User: The target is a hydrogenase maturation protease from Planctomycetaceae.

Target sequence: MSEIRKQSRQPTMLIAGLGSSHGDDQFGWEVIDRLQGCDVRLKKITHSQALLNHLDTITHLIICDANSETSHEPGEIACYTWPQLPELQRIPASSHASSLTGTLELATETFPDLMKIHIWTVTGKNWEPLSSMSPQVLSAAKDVAELLQRNEIEPHTRGLQNPQFNRVGEFDA

Starting nanobody: DVQLQESGGGLVQAGGSLRLSCAASGSVDSFFKMGWWRQAPGKEREFVARIYLGRITKLADSVKGRFTISIDSAENTLALQMNRLKPEDTAVYYCFARDPGDYWGQGTQVTVSS

Predicted structure:
Amino acid sequence: MSEIRKQSRQPTMLIAGLGSSHGDDQFGWEVIDRLQGCDVRLKKITHSQALLNHLDTITHLIICDANSETSHEPGEIACYTWPQLPELQRIPASSHASSLTGTLELATETFPDLMKIHIWTVTGKNWEPLSSMSPQVLSAAKDVAELLQRNEIEPHTRGLQNPQFNRVGEFDA
Amino acid sequence: DVQLQESGGGLVQAGGSLRLSCAASGSVDSFFKMGWWRQAPGKEREFVARIYLGRITKLADSVKGRFTISIDSAENTLALQMNRLKPEDTAVYYCFARDPGDYWGQGTQVTVSS
Repeated sequence: MSEIRKQSRQPTMLIAGLGSSHGDDQFGWEVIDRLQGCDVRLKKITHSQALLNHLDTITHLIICDANSETSHEPGEIACYTWPQLPELQRIPASSHASSLTGTLELATETFPDLMKIHIWTVTGKNWEPLSSMSPQVLSAAKDVAELLQRNEIEPHTRGLQNPQFNRVGEFDA
Repeated sequence: DVQLQESGGGLVQAGGSLRLSCAASGSVDSFFKMGWWRQAPGKEREFVARIYLGRITKLADSVKGRFTISIDSAENTLALQMNRLKPEDTAVYYCFARDPGDYWGQGTQVTVSS
């Protein structure tokens, strides 16, 4: 006598921009702004723990976040698949930012439907309070939005349509 | 484990062109980013060009307008088309890929004579 598990949940994607209004830390929010109108769930958040309020139906999570890693060039984009994630650093401002690593550990323990977590980062160099993004990071936000549309959102949407078409949906009645 | 092998280097007169290729043991379409760096004698290695997911290209200011980076999926290679070469472009050119680790080729020499 087996526990009858409910039908596998339909894949659902959330793209979250983690950021603030300070210099290059605006990157994640800028990516979200550039994705407005896409057929996926989008959220701007200011600290990683806010993710936990949005994960109860999510199977695919994408996080966009700037870091201060000096081993990369300013504006350099990277993508990591959890749990293969170097320690990400938030800006050194006096904000009360939570560790992304700790939040993702809790998320994977709490939300068993969460299948894939990708973290898209940019290396920032400007963290001055309320200043504008550097040109390199602003350009990277545009590039990340385009890459997400082409390589994550479009394939995800097609996957939903193909299995969810039920094949019947493709026929003209 | 990714293996990268550059080819196409050589000696060329200033104003000429060269096309470098980088063969990869894995699919070039699957890397998050690939690119080219170069190192002139006595200098630190410097960024030349990179491509993200075969679509978005970035070029160093010193080569913008002269160099083009691209993926050839049919040949499974990363290419660097170098036009209007200058003596300052003389260097060993390295192919690289990052996803998730760092992979470097052995390098190919480009020499631009005045």

All structures and binding changes here are predictions, not measurements.

What does the nanobody variant p.Phe32Ile + p.Lys58Arg do?

Model: In CDR1, Phe32 rests against target Ile77, Ala78, Cys79 and Trp120; in CDR2, Lys58 bonds with target Ser139 and Asp143. The variant is predicted to weaken binding greatly. No reliable pose emerges, and neither mutation can be singled out.

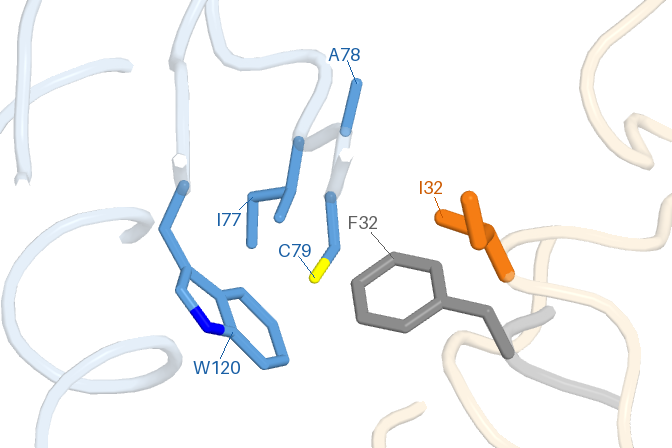
Mutation p.Phe32Ile near target Ile77 and Trp120, with the old side chain gray, the new orange and target residues blue. Throughout, dashed lines are the polar contacts of just the one model drawn; only those that persist from model to model count as bonds in the text.

User: And p.Phe32Val + p.Lys58Asn?

Model: Replacing the same ring and charge, this also falls far short in silico. It has no dependable placement, so the starting design remains the running best.

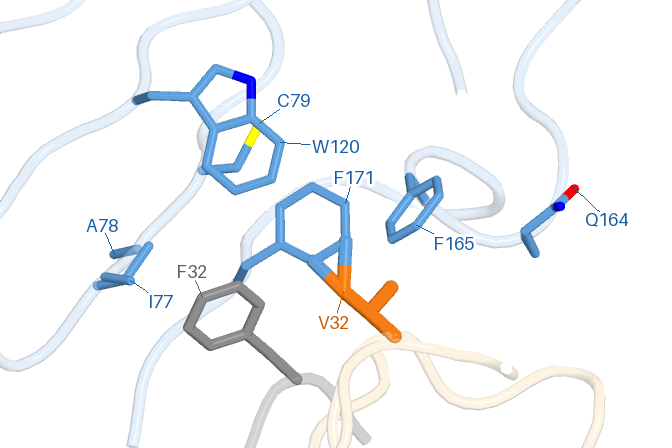
Mutation p.Phe32Val beside target Ile77, Cys79 and Trp120.

User: What about p.Arg55Gln + p.Ile56Val in CDR2?

Model: Arg55 lies against target Arg150, and Ile56 touches target Asp143, Glu146 and Leu147, all helical residues. Binding is predicted to improve greatly, making this the running best. Gln55 still touches Arg150 and hydrogen-bonds to target Asn151, while Val56 loses the Glu146 contact. Relief of repulsion between the arginines probably contributes.

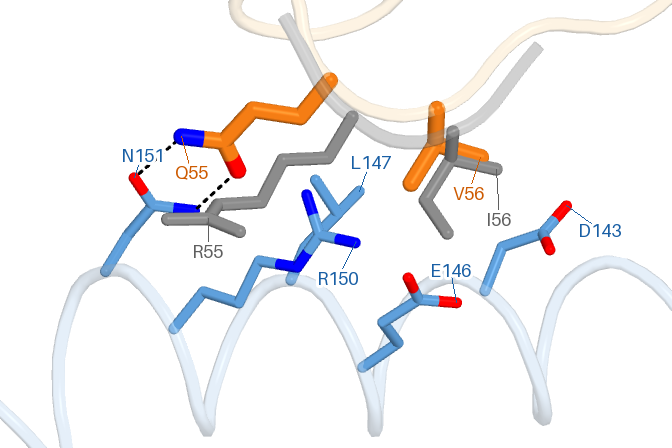
Mutations p.Arg55Gln + p.Ile56Val near target Leu147, Arg150 and Asn151.

User: How does p.Ser30Arg + p.Val56Ile fare?

Model: Ser30 in CDR1 has no lasting target contact; Val56 touches target Asp143 and Leu147. The variant underperforms the running best in silico. Arg30 finds no steady partner and Ile56 regains target Glu146, so the contacts don't explain the decline.

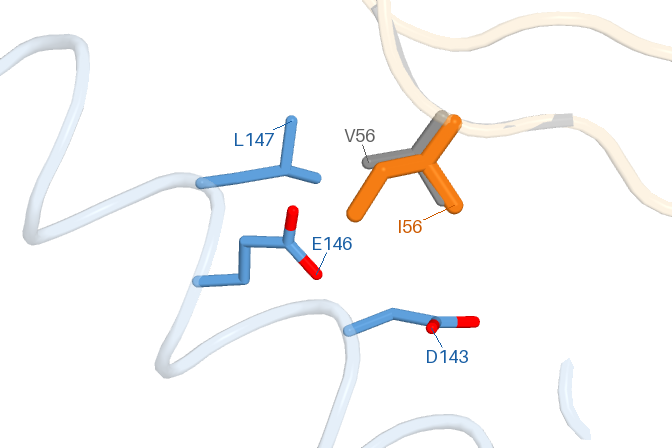
Mutation p.Val56Ile beside target Asp143, Glu146 and Leu147.

User: And p.Val56Leu + p.Asp99Arg?

Model: Val56 sits on the target helix, while Asp99 in CDR3 grazes target strand residues Ile77 to Tyr80. The pair is expected to hurt considerably. Leu56 reaches target Glu146, Arg99 has no stable contact, and the nanobody shifts. Its Arg50 trades contact with target Glu76 for a salt bridge to Asp143, and hydrogen bonds to target Ile77 and Ser139 disappear, which may explain the loss.

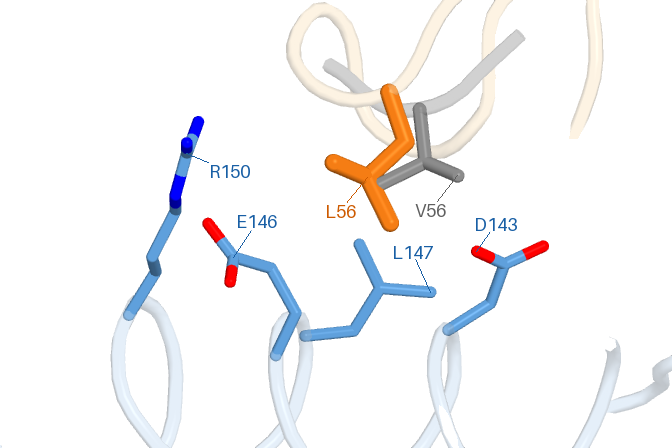
Mutation p.Val56Leu near target Asp143, Glu146 and Leu147.

User: What happens with p.Gln55Arg + p.Val56Ala?

Model: Gln55 contacts target Arg150 and Asn151, and Val56 meets target Asp143 and Leu147. Predicted binding weakens sharply, with no trustworthy pose. Restored repulsion and reduced packing are plausible causes.

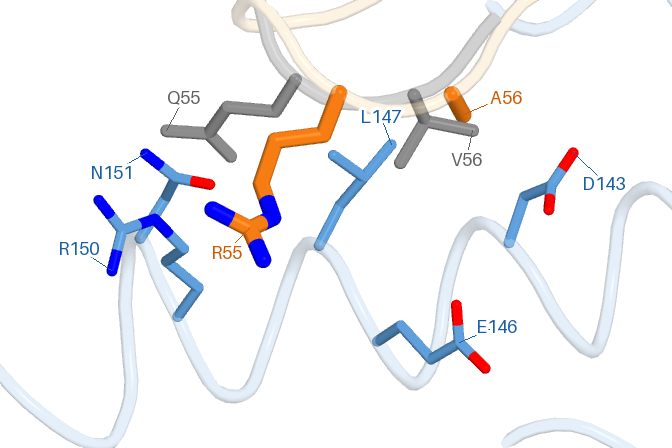
Mutations p.Gln55Arg + p.Val56Ala beside target Leu147, Arg150 and Asn151.

User: What about p.Phe32Trp + p.Lys33Met in CDR1?

Model: Phe32 covers target Ile77 to Cys79, Trp120 and, in this design, Phe171. Lys33 forms a salt bridge with target Glu76 and a hydrogen bond to Ile77's backbone. The mutations are predicted to impair binding. Trp32 keeps most of the packing and bonds to that backbone, but Met33 only brushes Glu76, and nanobody Leu53 leaves target Leu147 and Asn151. Glu76 may need a polar partner here.

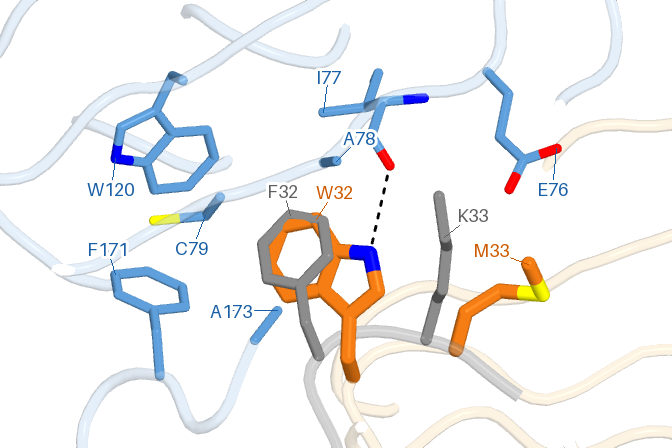
Mutations p.Phe32Trp + p.Lys33Met near target Glu76, Ile77 and Trp120.

User: And p.Tyr52Phe + p.Gln55Arg?

Model: Tyr52 in CDR2 touches target Ile77 and Leu147 and hydrogen-bonds to Ile77's backbone; Gln55 bonds to target Asn151. This variant underperforms badly in silico. Its placement is uncertain, but removing the hydroxyl and returning a positive charge beside target Arg150 could both be costly.

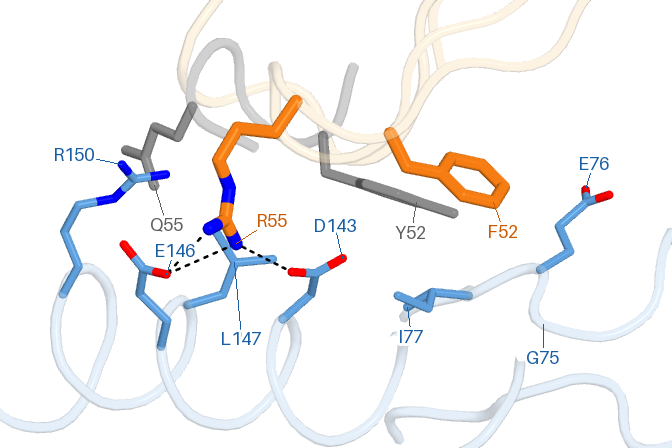
Mutations p.Tyr52Phe + p.Gln55Arg beside target Ile77, Leu147 and Arg150.

User: What does p.Arg98Gln + p.Pro100Ser do in CDR3?

Model: Arg98 hydrogen-bonds to target His72 and pairs with Glu76; Pro100 has no consistent contact. The change is predicted to strengthen binding and joins the running best. The pose shifts, with Gln98 bonding to the backbone of target Cys79 and Ser100 to that of Thr81, while nanobody Leu53 leaves target Phe171. Hydrogen bonds along the strand apparently outweigh the lost salt bridge.

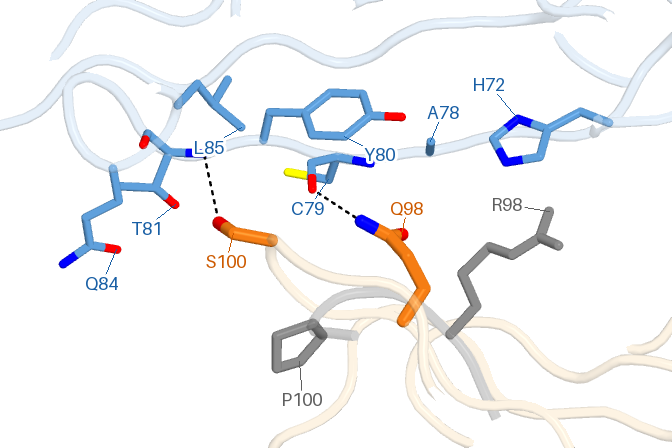
Mutations p.Arg98Gln + p.Pro100Ser near target His72, Cys79 and Thr81.

User: How about p.Lys33Gln + p.Val56Ile?

Model: Lys33 engages target Glu76 and Ile77's backbone, and Val56 touches target Asp143 and Leu147. These mutations are expected to help, and both carry forward. Gln33 hydrogen-bonds to both of lysine's partners, and Ile56 adds target Glu146. In CDR3, Gln98 gains contact with target Ala78, Ser100 a backbone-to-backbone bond with target Cys79, and Asp102 a bond to target His72. The loop may be better seated, though neither mutation can take sole credit.

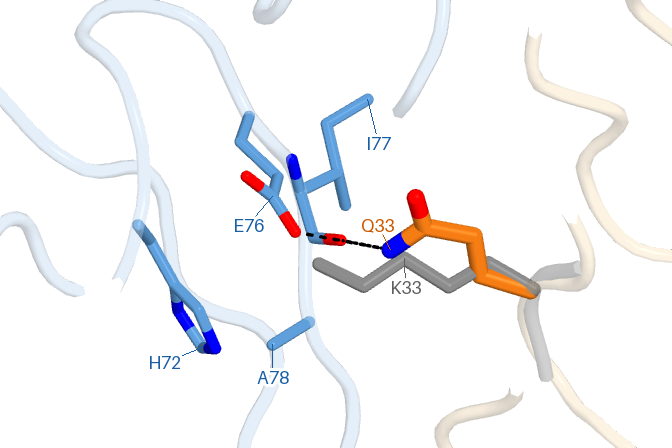
Mutation p.Lys33Gln beside target Glu76 and Ile77.

User: And p.Asp29Ser + p.Phe32Tyr?

Model: Asp29 in CDR1 has no steady partner; Phe32 covers target Ile77 to Cys79 and Trp120. Binding is predicted to be severely impaired. Ser29 stays unengaged, while Tyr32 bonds to target Thr81 but leaves Ile77 and Ala78. Nanobody Leu53 gains target Trp120, but Ser100 loses its backbone bond to target Cys79. The hydroxyl may draw the ring out of position.

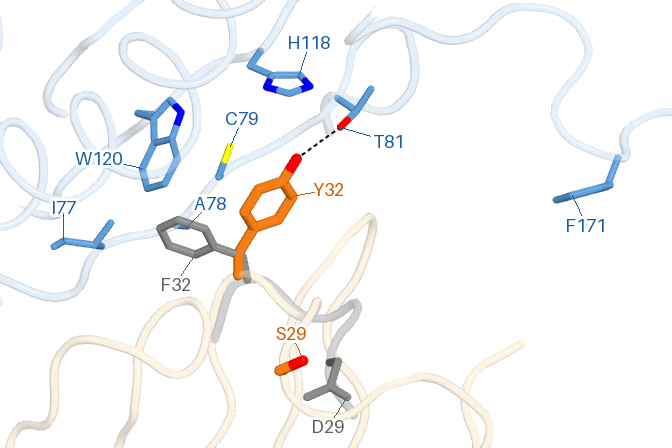
Mutations p.Asp29Ser + p.Phe32Tyr with target Cys79, Thr81 and Trp120.

User: What about p.Arg50Leu + p.Tyr52Phe?

Model: Arg50 in CDR2 forms salt bridges with target Glu73 and Glu76, and Tyr52 bonds to target Ile77's backbone. In silico, the variant greatly underperforms the running best. There is no convincing pose, perhaps because neither new side chain can make those polar interactions.

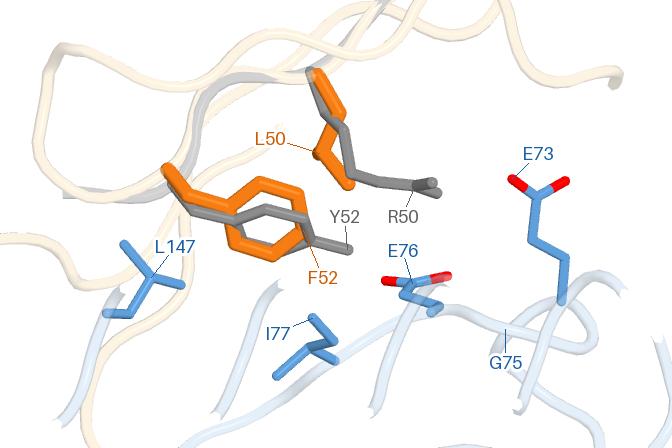
Mutations p.Arg50Leu + p.Tyr52Phe, overlaid on the earlier pose, near target Glu73, Glu76 and Ile77.

User: How does p.Phe32Trp + p.Ser100Tyr fare?

Model: Phe32 lies on the target strands; Ser100 bonds to the backbone of target Cys79 and Thr81 and touches Gln84. This is expected to hurt substantially. Trp32 keeps the packing and bonds to target Ile77's backbone, but nanobody Gln33 loses its bond there. Tyr100 exchanges both backbone bonds for one to Gln84, and contacts with target Ala78 and Leu147 thin out. Extra bulk may disturb the fit.

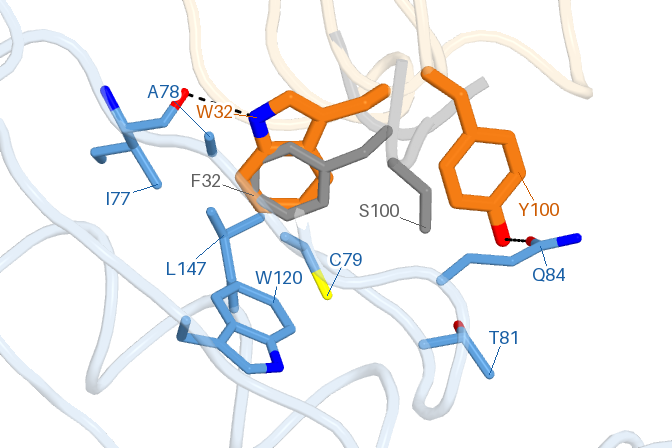
Mutations p.Phe32Trp + p.Ser100Tyr beside target Ile77, Gln84 and Trp120.

User: And p.Gln33Asn + p.Ser100Leu?

Model: Gln33 bonds to target Glu76 and Ile77, and Ser100 to target Cys79 and Thr81. A large weakening of binding is predicted. Asn33 keeps only Glu76, while Leu100 rests against target Tyr80, Gln84 and Pro86 without serine's bonds. Some packing against target Leu147 and Ala78 also goes. Asparagine may be too short, and nonpolar contact seems a poor substitute for backbone bonding.

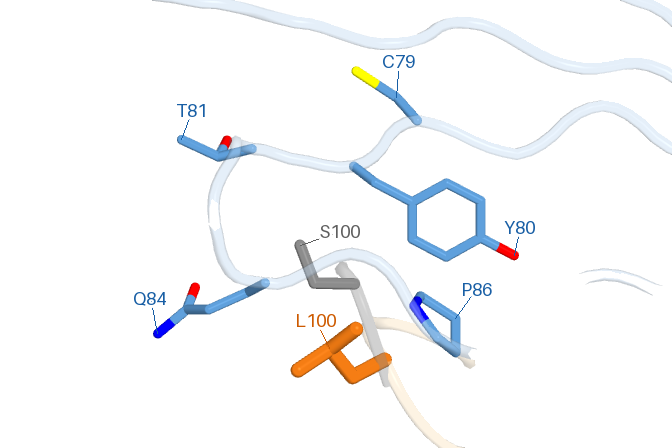
Mutation p.Ser100Leu near target Tyr80, Gln84 and Pro86.

User: What happens with p.Phe32Tyr + p.Tyr52Leu?

Model: Both original rings touch target Ile77, with Phe32 extending to target Trp120 and Tyr52 to target Leu147. The variant is predicted to impair binding heavily. No reliable pose results; adding a hydroxyl at 32 and removing the hydrogen-bonding ring at 52 could each contribute.

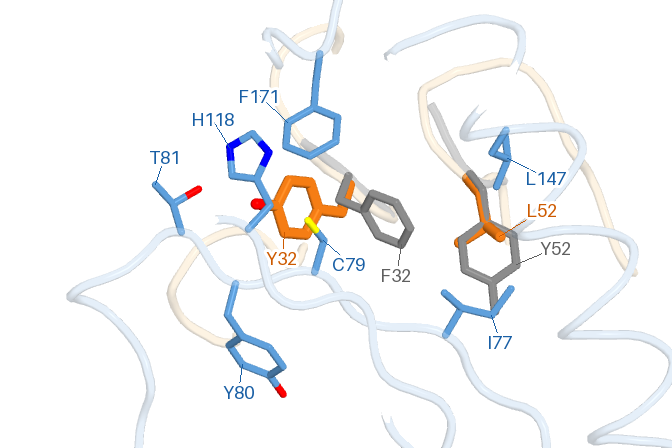
Mutations p.Phe32Tyr + p.Tyr52Leu, overlaid on the earlier pose, near target Ile77, Cys79 and Leu147.

User: Which design is best overall, and what does this target want?

Model: The best carries p.Lys33Gln + p.Arg55Gln + p.Arg98Gln + p.Pro100Ser, with Ile56 restored. It far outperforms the start in silico, with a confidently modelled interface.

Final nanobody: DVQLQESGGGLVQAGGSLRLSCAASGSVDSFFQMGWWRQAPGKEREFVARIYLGQITKLADSVKGRFTISIDSAENTLALQMNRLKPEDTAVYYCFAQDSGDYWGQGTQVTVSS

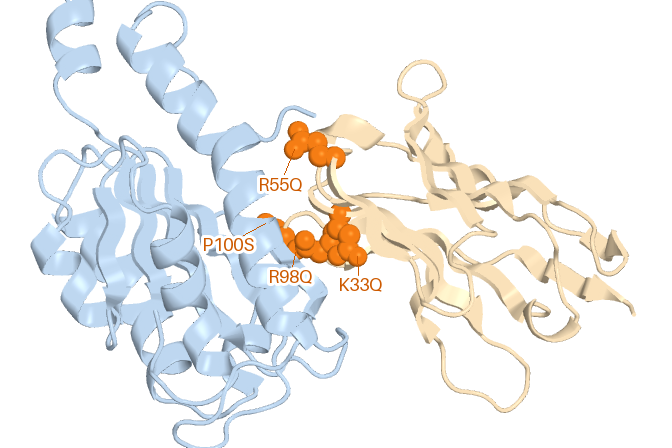
The final complex, with the target pale blue, the nanobody pale orange and mutated side chains as orange spheres.

The predictions favor hydrogen bonds to the target's strand backbone, from nanobody Gln33 and Tyr52 to Ile77, and from nanobody Gln98 and Ser100 along Cys79 to Thr81. They also favor phenylalanine at binder position 32 against target Trp120, and aliphatic side chains at 53 and 56 against target Leu147. Positive charge appears to suit binder positions 50 and 58, facing target Glu73, Glu76 and Asp143, while neutral glutamine suits 55.

Because mutations come in pairs, individual preferences are inferred. The predictions argue against arginine at 55, bulky residues at 100, a shorter or nonpolar side chain at 33, and replacing Phe32 or Tyr52.